# Design review: a minibinder for a GatB/YqeY domain

The binder covers a mostly helical surface of a GatB/YqeY domain-containing protein from Bacillaceae, where methionine, valine and isoleucine side chains lie among charged ones. The binder has 63 residues and two helices.

Target sequence: MKTIKDDMITAMKLRDKVKVVALRMLLATFEKERIALKVPELNEDQIITCINREIKAIDQEIEGLVNAGRSTLDQEYQKTVLQAYLPKQLTQEEVVALITEVVGRTSNMGMAMKELTPQLKGKADMKKVSQLVKEAFSK

Starting binder sequence: SMSGLSRPELRREAERMVRIDTIAFIRGEIAELLRKHGADNLSGEIRALIAEKYRQIRALAAQ

Folding the sequences together gives this model.
């Protein structure tokens, strides 16, 4: 939230109108969601959900522009801007290493998932993570 | 409130707000130049810079 507002000020100094518009729309989306959920602040998972929702909306705009034979440069750029606020995705090797370490020191899938979810959510496919943990405890 | 707006309406409002904020930001830049260099003794270079900033404001206001 505060970082996005600071980045918006920087973009204004650089006269990067396309980026400023994208960041203002993202902040408006956060406010709309916060009001809908009736919470004082969005948590990290909720913020990630909002960012991904905005990226999906931009992808839909890109598809329409491609079909109309129009430029997508602004939309591609806005997508890149928003993606910078998402957690970096872990490689399969990194995910497996973390799962192996946690599974090796927990007694059951429930305990392992409780510890893994905060570290992996938004950075890996949690459906795949759950499957790997289940398989590890089945042996 | 903004919560009832469609995505195209939110985009238009965001673009309007960006235009307003940018004009205000450029006005602040002009004010700082006048404060730093003294409004009564501006060099030709600083006067040209301020004139360019006013041109940017006029272009934004005309959108």
């Amino acid at each position: 939230m505060k970082t996005i507002k600071d980045d918006m000020i920087t973009a204004m100094k650089l006269r990067d109108k396309v980026k400023v518009v994208a960041l203002r729309m993202l902040l408006a989306t956060f406010e709309k969601e916060r009001i809908a959920l009736k919470v004082p602040e969005l948590n990290e998972d909720q913020i990630i959900t909002c960012i991904n929702r905005e990226i999906k909306a931009i992808d839909q705009e890109i598809e329409g522009l491609v079909n109309a034979g129009r430029s997508t440069l602004d939309q591609e750029y806005q997508k890149t801007v928003l993606q910078a606020y998402l957690p970096k995705q872990l490689t399969q090797e990194e995910v497996v290493a973390l799962i192996t370490e946690v599974v090796g020191r927990t007694s059951n899938m429930g305990m392992a998932m409780k510890e893994l979810t905060p570290q992996l959510k938004g950075k890996a496919d949690m459906k795949k993570v759950s499957q790997l943990v289940k398989e590890a405890f089945s042996k | 409130s903004m919560s009832g707006l469609s995505r195209p309406e939110l985009r238009r409002e965001a673009e309007r707000m960006v235009r307003i904020d940018t004009i205000a930001f450029i006005r602040g830049e002009i004010a700082e130049l006048l404060r730093k260099h003294g409004a009564d003794n501006l060099s030709g270079e600083i006067r040209a810079l301020i004139a360019e900033k006013y041109r940017q404001i006029r272009a934004l206001a005309a959108q």

Every structure and outcome here comes from computation, and none from an assay. Each mutant is compared with the parent sequence, meaning the best design so far.

## The first helix and the connecting loop

D21→L replaces an acid in the binder's first helix with a hydrophobic residue. The starting design cannot be placed reliably on the target, so its contacts are unknown. With this substitution, the binder is predicted to bind worse. The mutant's placement is also uncertain, leaving the loss unexplained.

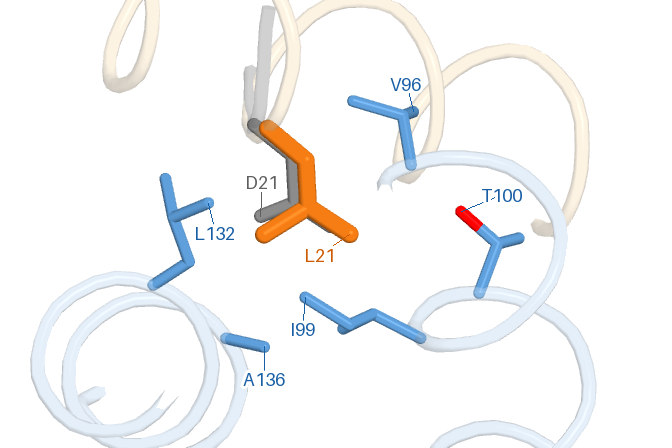
D21→L, with the old binder laid onto the new pose, the old side chain in gray, the new one in orange, and target V96, I99, T100, L132 and A136 in blue. These views use one predicted model apiece and draw its polar contacts as dashes; the text goes by what most predictions agree on, which may be fewer bonds.

E15→R reverses a charge on the same helix. It seems about inconsequential for predicted binding, and the binder still has no dependable position.

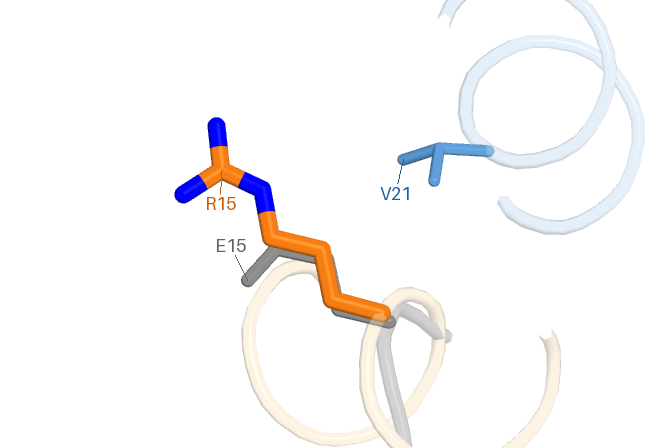
E15→R, shown with target V21.

R11→P puts proline into the first helix. The model suggests that affinity is lower than before. There are no trustworthy contacts to interpret, but proline lacks a backbone amide hydrogen and may disrupt the helix.

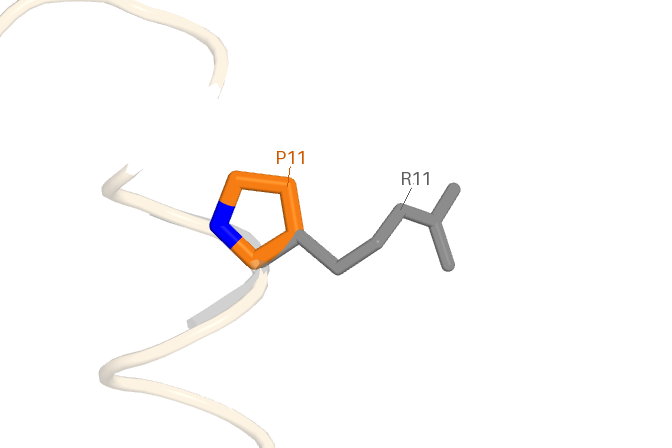
R11→P, with the old binder overlaid on the new pose and no target residue near enough to draw.

R7→I exchanges a long, basic side chain early in that helix for a branched hydrocarbon. The mutant is expected to bind worse. Its docking remains unresolved, so contacts offer no reason.

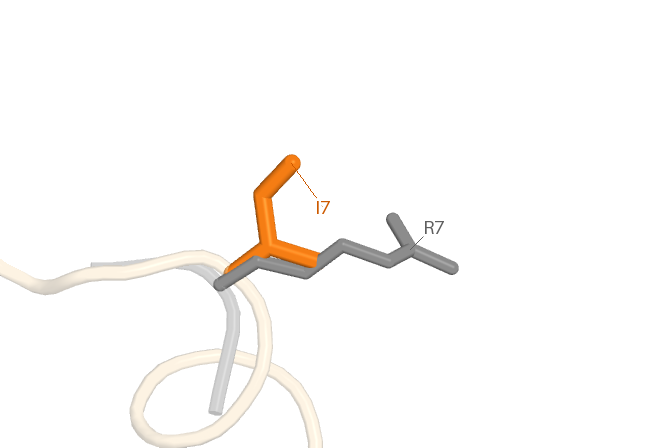
R7→I, with the old binder overlaid on the new pose and no target residue in range.

F25→Y adds a hydroxyl to an aromatic ring farther along the helix. This seems to matter little to modelled binding, and no clear binding mode emerges.

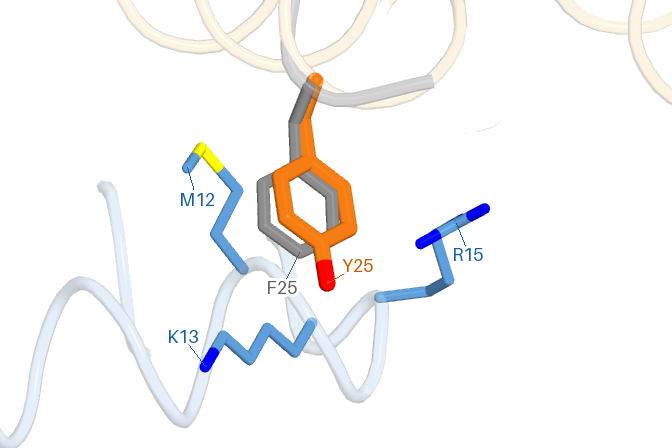
F25→Y, shown with target M12, K13 and R15.

L42→V shortens a hydrophobic side chain in the binder's connecting loop. Computed affinity stays about where it was, with the placement still in doubt. The starting design remains the parent sequence.

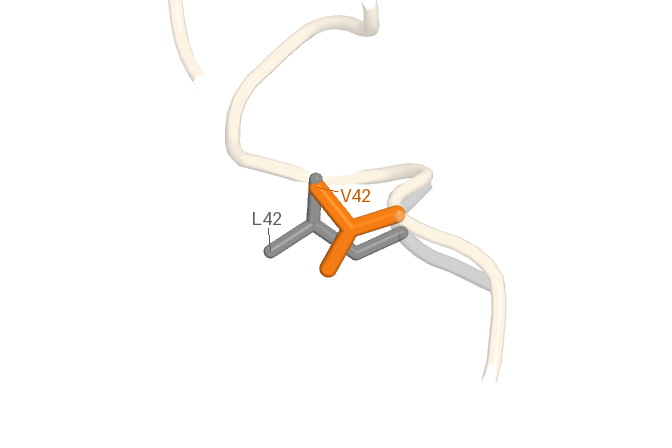
L42→V, with the old binder overlaid on the new pose and no target residue nearby.

## The surface around target R24 and R15

M17→Q + K53→R changes one residue in each helix, neither with known contacts. With both in place, the binder is predicted to bind far better, and this mutant becomes the parent sequence. It now has a well-defined position: binder Q17 rests against target R24, and binder R53 lies near target R15. Polar glutamine may suit an arginine neighbor better than methionine does, while two nearby positive charges offer no obvious benefit. Neither substitution is tested alone, so the credit belongs to the pair.

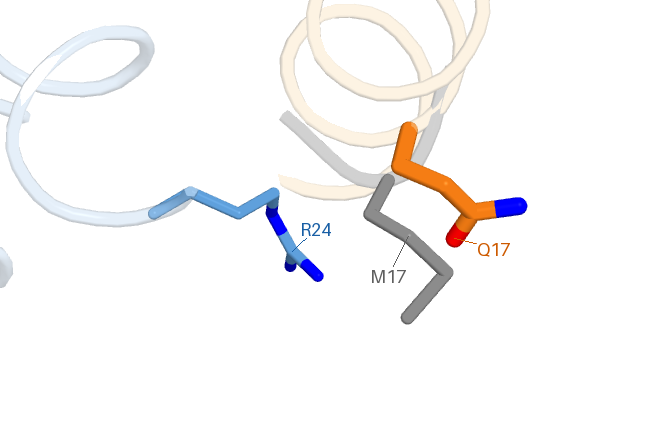
M17→Q, shown with target R24.

V18→I enlarges a first-helix residue nestled against target V20, V21 and R24. The substitution appears strongly unfavorable to predicted binding. The binder loses its reliable placement, suggesting that this spot has little room for an extra carbon.

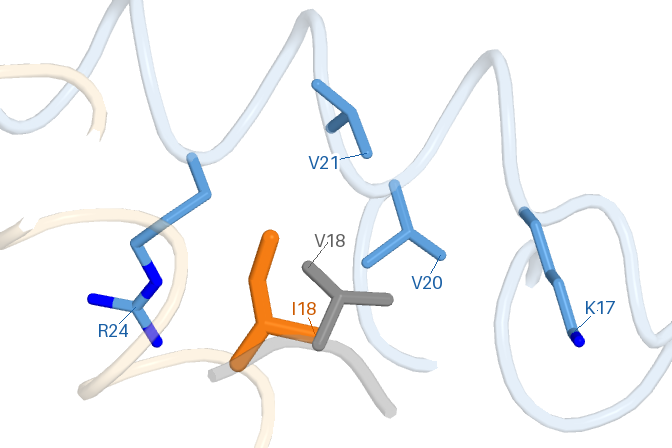
V18→I, shown with target K17, V20, V21 and R24.

F25→T replaces the ring lying against target I9, M12 and K13 with a small polar side chain. The model puts affinity far lower than before. Docking becomes uncertain, probably because threonine cannot cover the nonpolar surface beneath the ring.

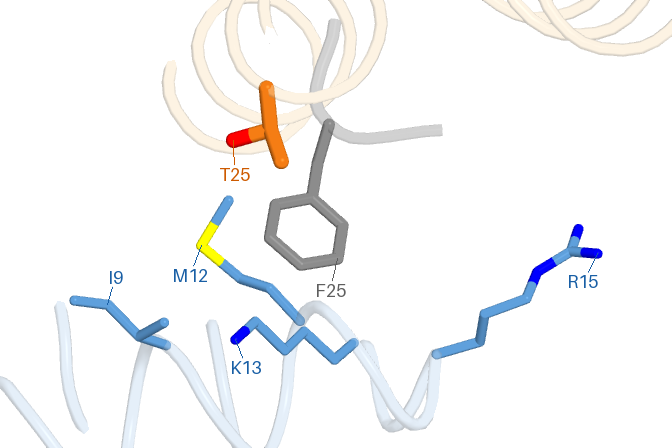
F25→T, shown with target I9, M12, K13 and R15.

Q56→D alters a second-helix residue that hydrogen-bonds to target R15. The mutant is expected to bind far worse, and it has no settled position. An acid might seem a natural partner for arginine, but aspartate may be too short here, and it is also less comfortable in a helix.

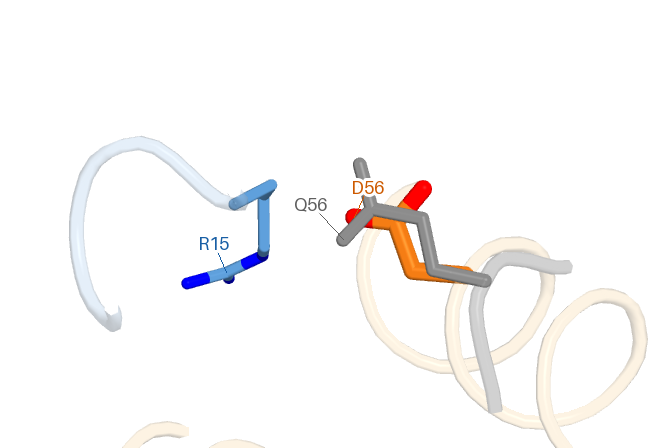
Q56→D, shown with target R15.

## The two ends of the contact helix

L10→Q makes a polar residue of an early first-helix leucine that only grazes target M25. It seems favorable to modelled binding and joins the parent sequence. Q10 is just as marginal a contact, but binder R7 now leans on target M25. The benefit may therefore be indirect, through the positioning of a neighbor.

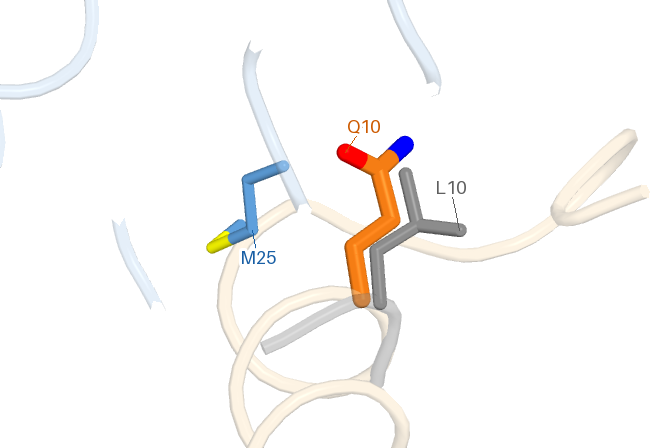
L10→Q, shown with target M25.

F25→H changes the ring that, in this parent sequence, contacts target M12 and K13. The model suggests much lower affinity. Histidine meets the same residues, so the likely difference is in the quality of contact: a smaller, more polar ring makes a poorer cover for methionine and the hydrocarbon stem of lysine.

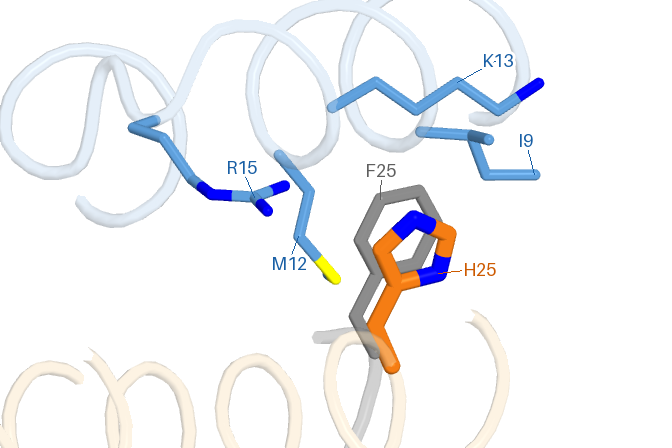
F25→H, shown with target I9, M12, K13 and R15.

R7→L removes an arginine that lies against target M25, A57 and E61 and forms salt bridges with E54 and E61. With leucine there, the binder is predicted to bind far worse. Only the contact with target A57 survives, which suggests that charge and reach both matter.

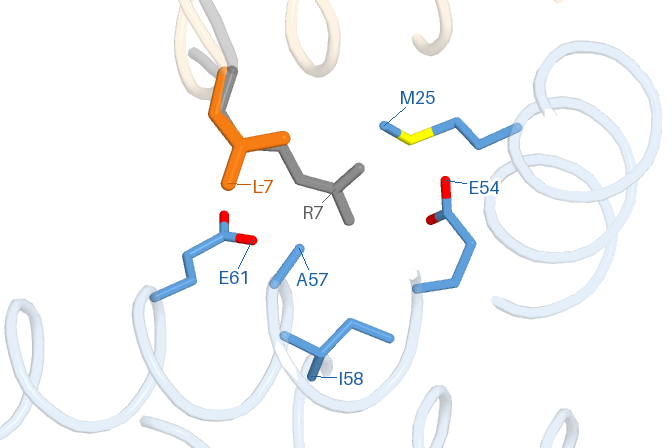
R7→L, shown with target M25, E54, A57, I58 and E61.

E29→D shortens an acid, late in the first helix, that forms a salt bridge with target R15. It appears highly unfavorable to computed binding. D29 keeps the bridge, but binder Q56 loses its hydrogen bond to target R15, and binder R53 is no longer near that arginine. The shorter acid plausibly holds its partner in a position that suits the surrounding residues less well.

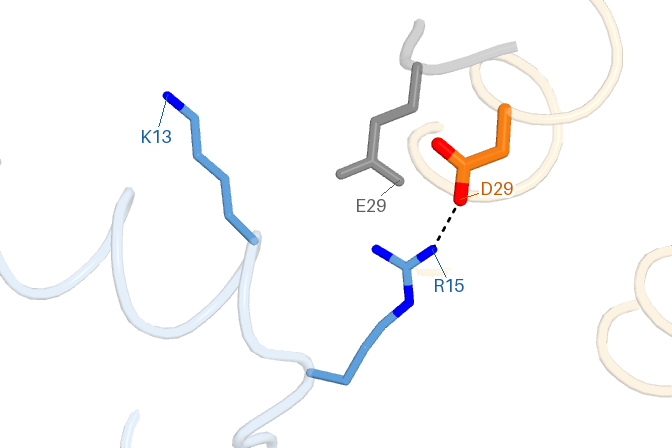
E29→D, shown with target K13 and R15.

R7→W puts a large aromatic residue in place of the arginine bridging to target E54 and E61. The model leaves affinity lower than before. Tryptophan spreads over target M25, E54, A57 and I58 and hydrogen-bonds to E61, which binder R11 now also touches. These contacts may partly offset the missing salt bridges, which would explain a milder loss than with leucine.

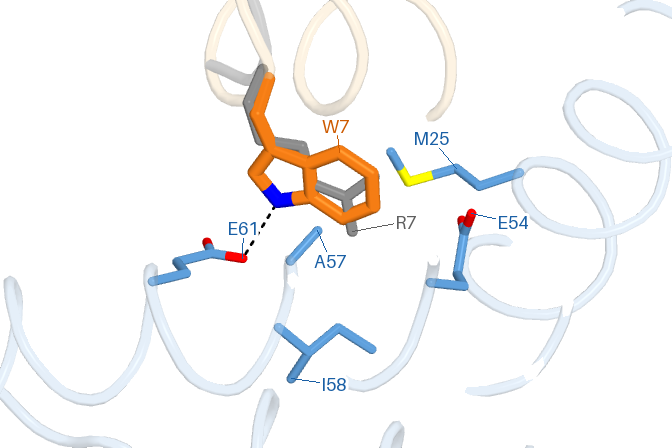
R7→W, shown with target M25, E54, A57, I58 and E61.

## The patch around target M12 and R15

T22→M lengthens a first-helix residue that scarcely reaches target M12. The mutant is expected to bind better and becomes the parent sequence. M22 settles against target M12, R15 and K17, and binder Q56 gains packing against R15. The flexible, nonpolar chain probably fills space that threonine leaves open.

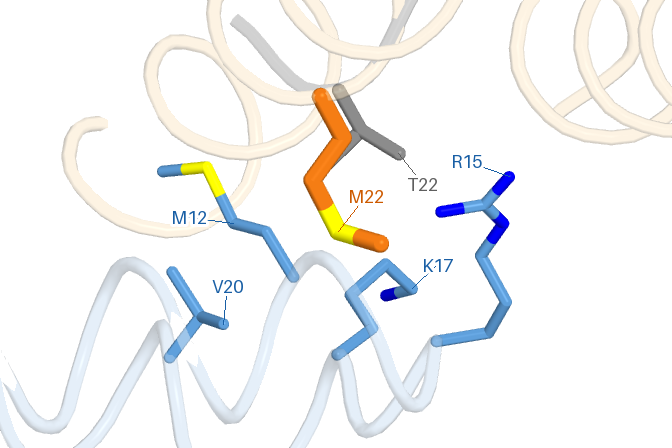
T22→M, shown with target M12, R15, K17 and V20.

E29→N replaces the acid paired with target R15 with a shorter, neutral amide. This seems strongly unfavorable to predicted binding. N29 only brushes R15, and a new hydrogen bond from binder Q63 to target K17 evidently does not compensate. Since aspartate also fares poorly, glutamate's length probably matters, and charge alone is not enough.

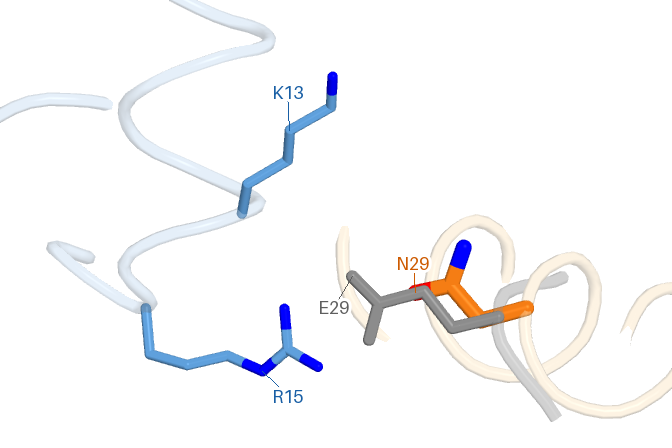
E29→N, shown with target K13 and R15.

## The interface as a whole

The best design carries L10→Q + M17→Q + T22→M + K53→R. It is predicted to bind far better than the start, with a confidently modelled interface.

Final binder sequence: SMSGLSRPEQRREAERQVRIDMIAFIRGEIAELLRKHGADNLSGEIRALIAERYRQIRALAAQ

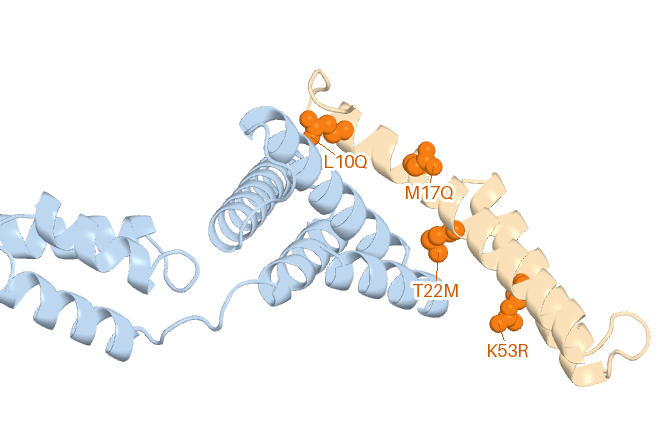
The final complex, with the target in pale blue, the binder in pale orange, and side chains that differ from the start as orange spheres.

The predictions favor a helix with closely fitted nonpolar residues between charged anchors. Binder V18 suits the surface at target V20, V21 and R24, a longer M22 reaches target M12, R15 and K17, and the hydrophobic ring of F25 covers target I9, M12 and K13. Tyrosine at 25 is neutral only as tested, in the poorly placed starting design.

At one end, the predictions favor a long, positive side chain, binder R7, against target E54 and E61, with binder R11 also bridging to E61. At the other, they favor binder E29 and Q56, both long enough to engage target R15. Between them, binder D21 forms a salt bridge with target R24. Polar Q10 is preferred to leucine at the binder's rim, while Q17 and R53 are supported only as a pair.

For predicted affinity, the changes to avoid in the binder are extra bulk at 18, a smaller polar residue at 25, shorter side chains at 29 or 56, hydrophobic replacements for the charges at 7 or 21, and proline at 11.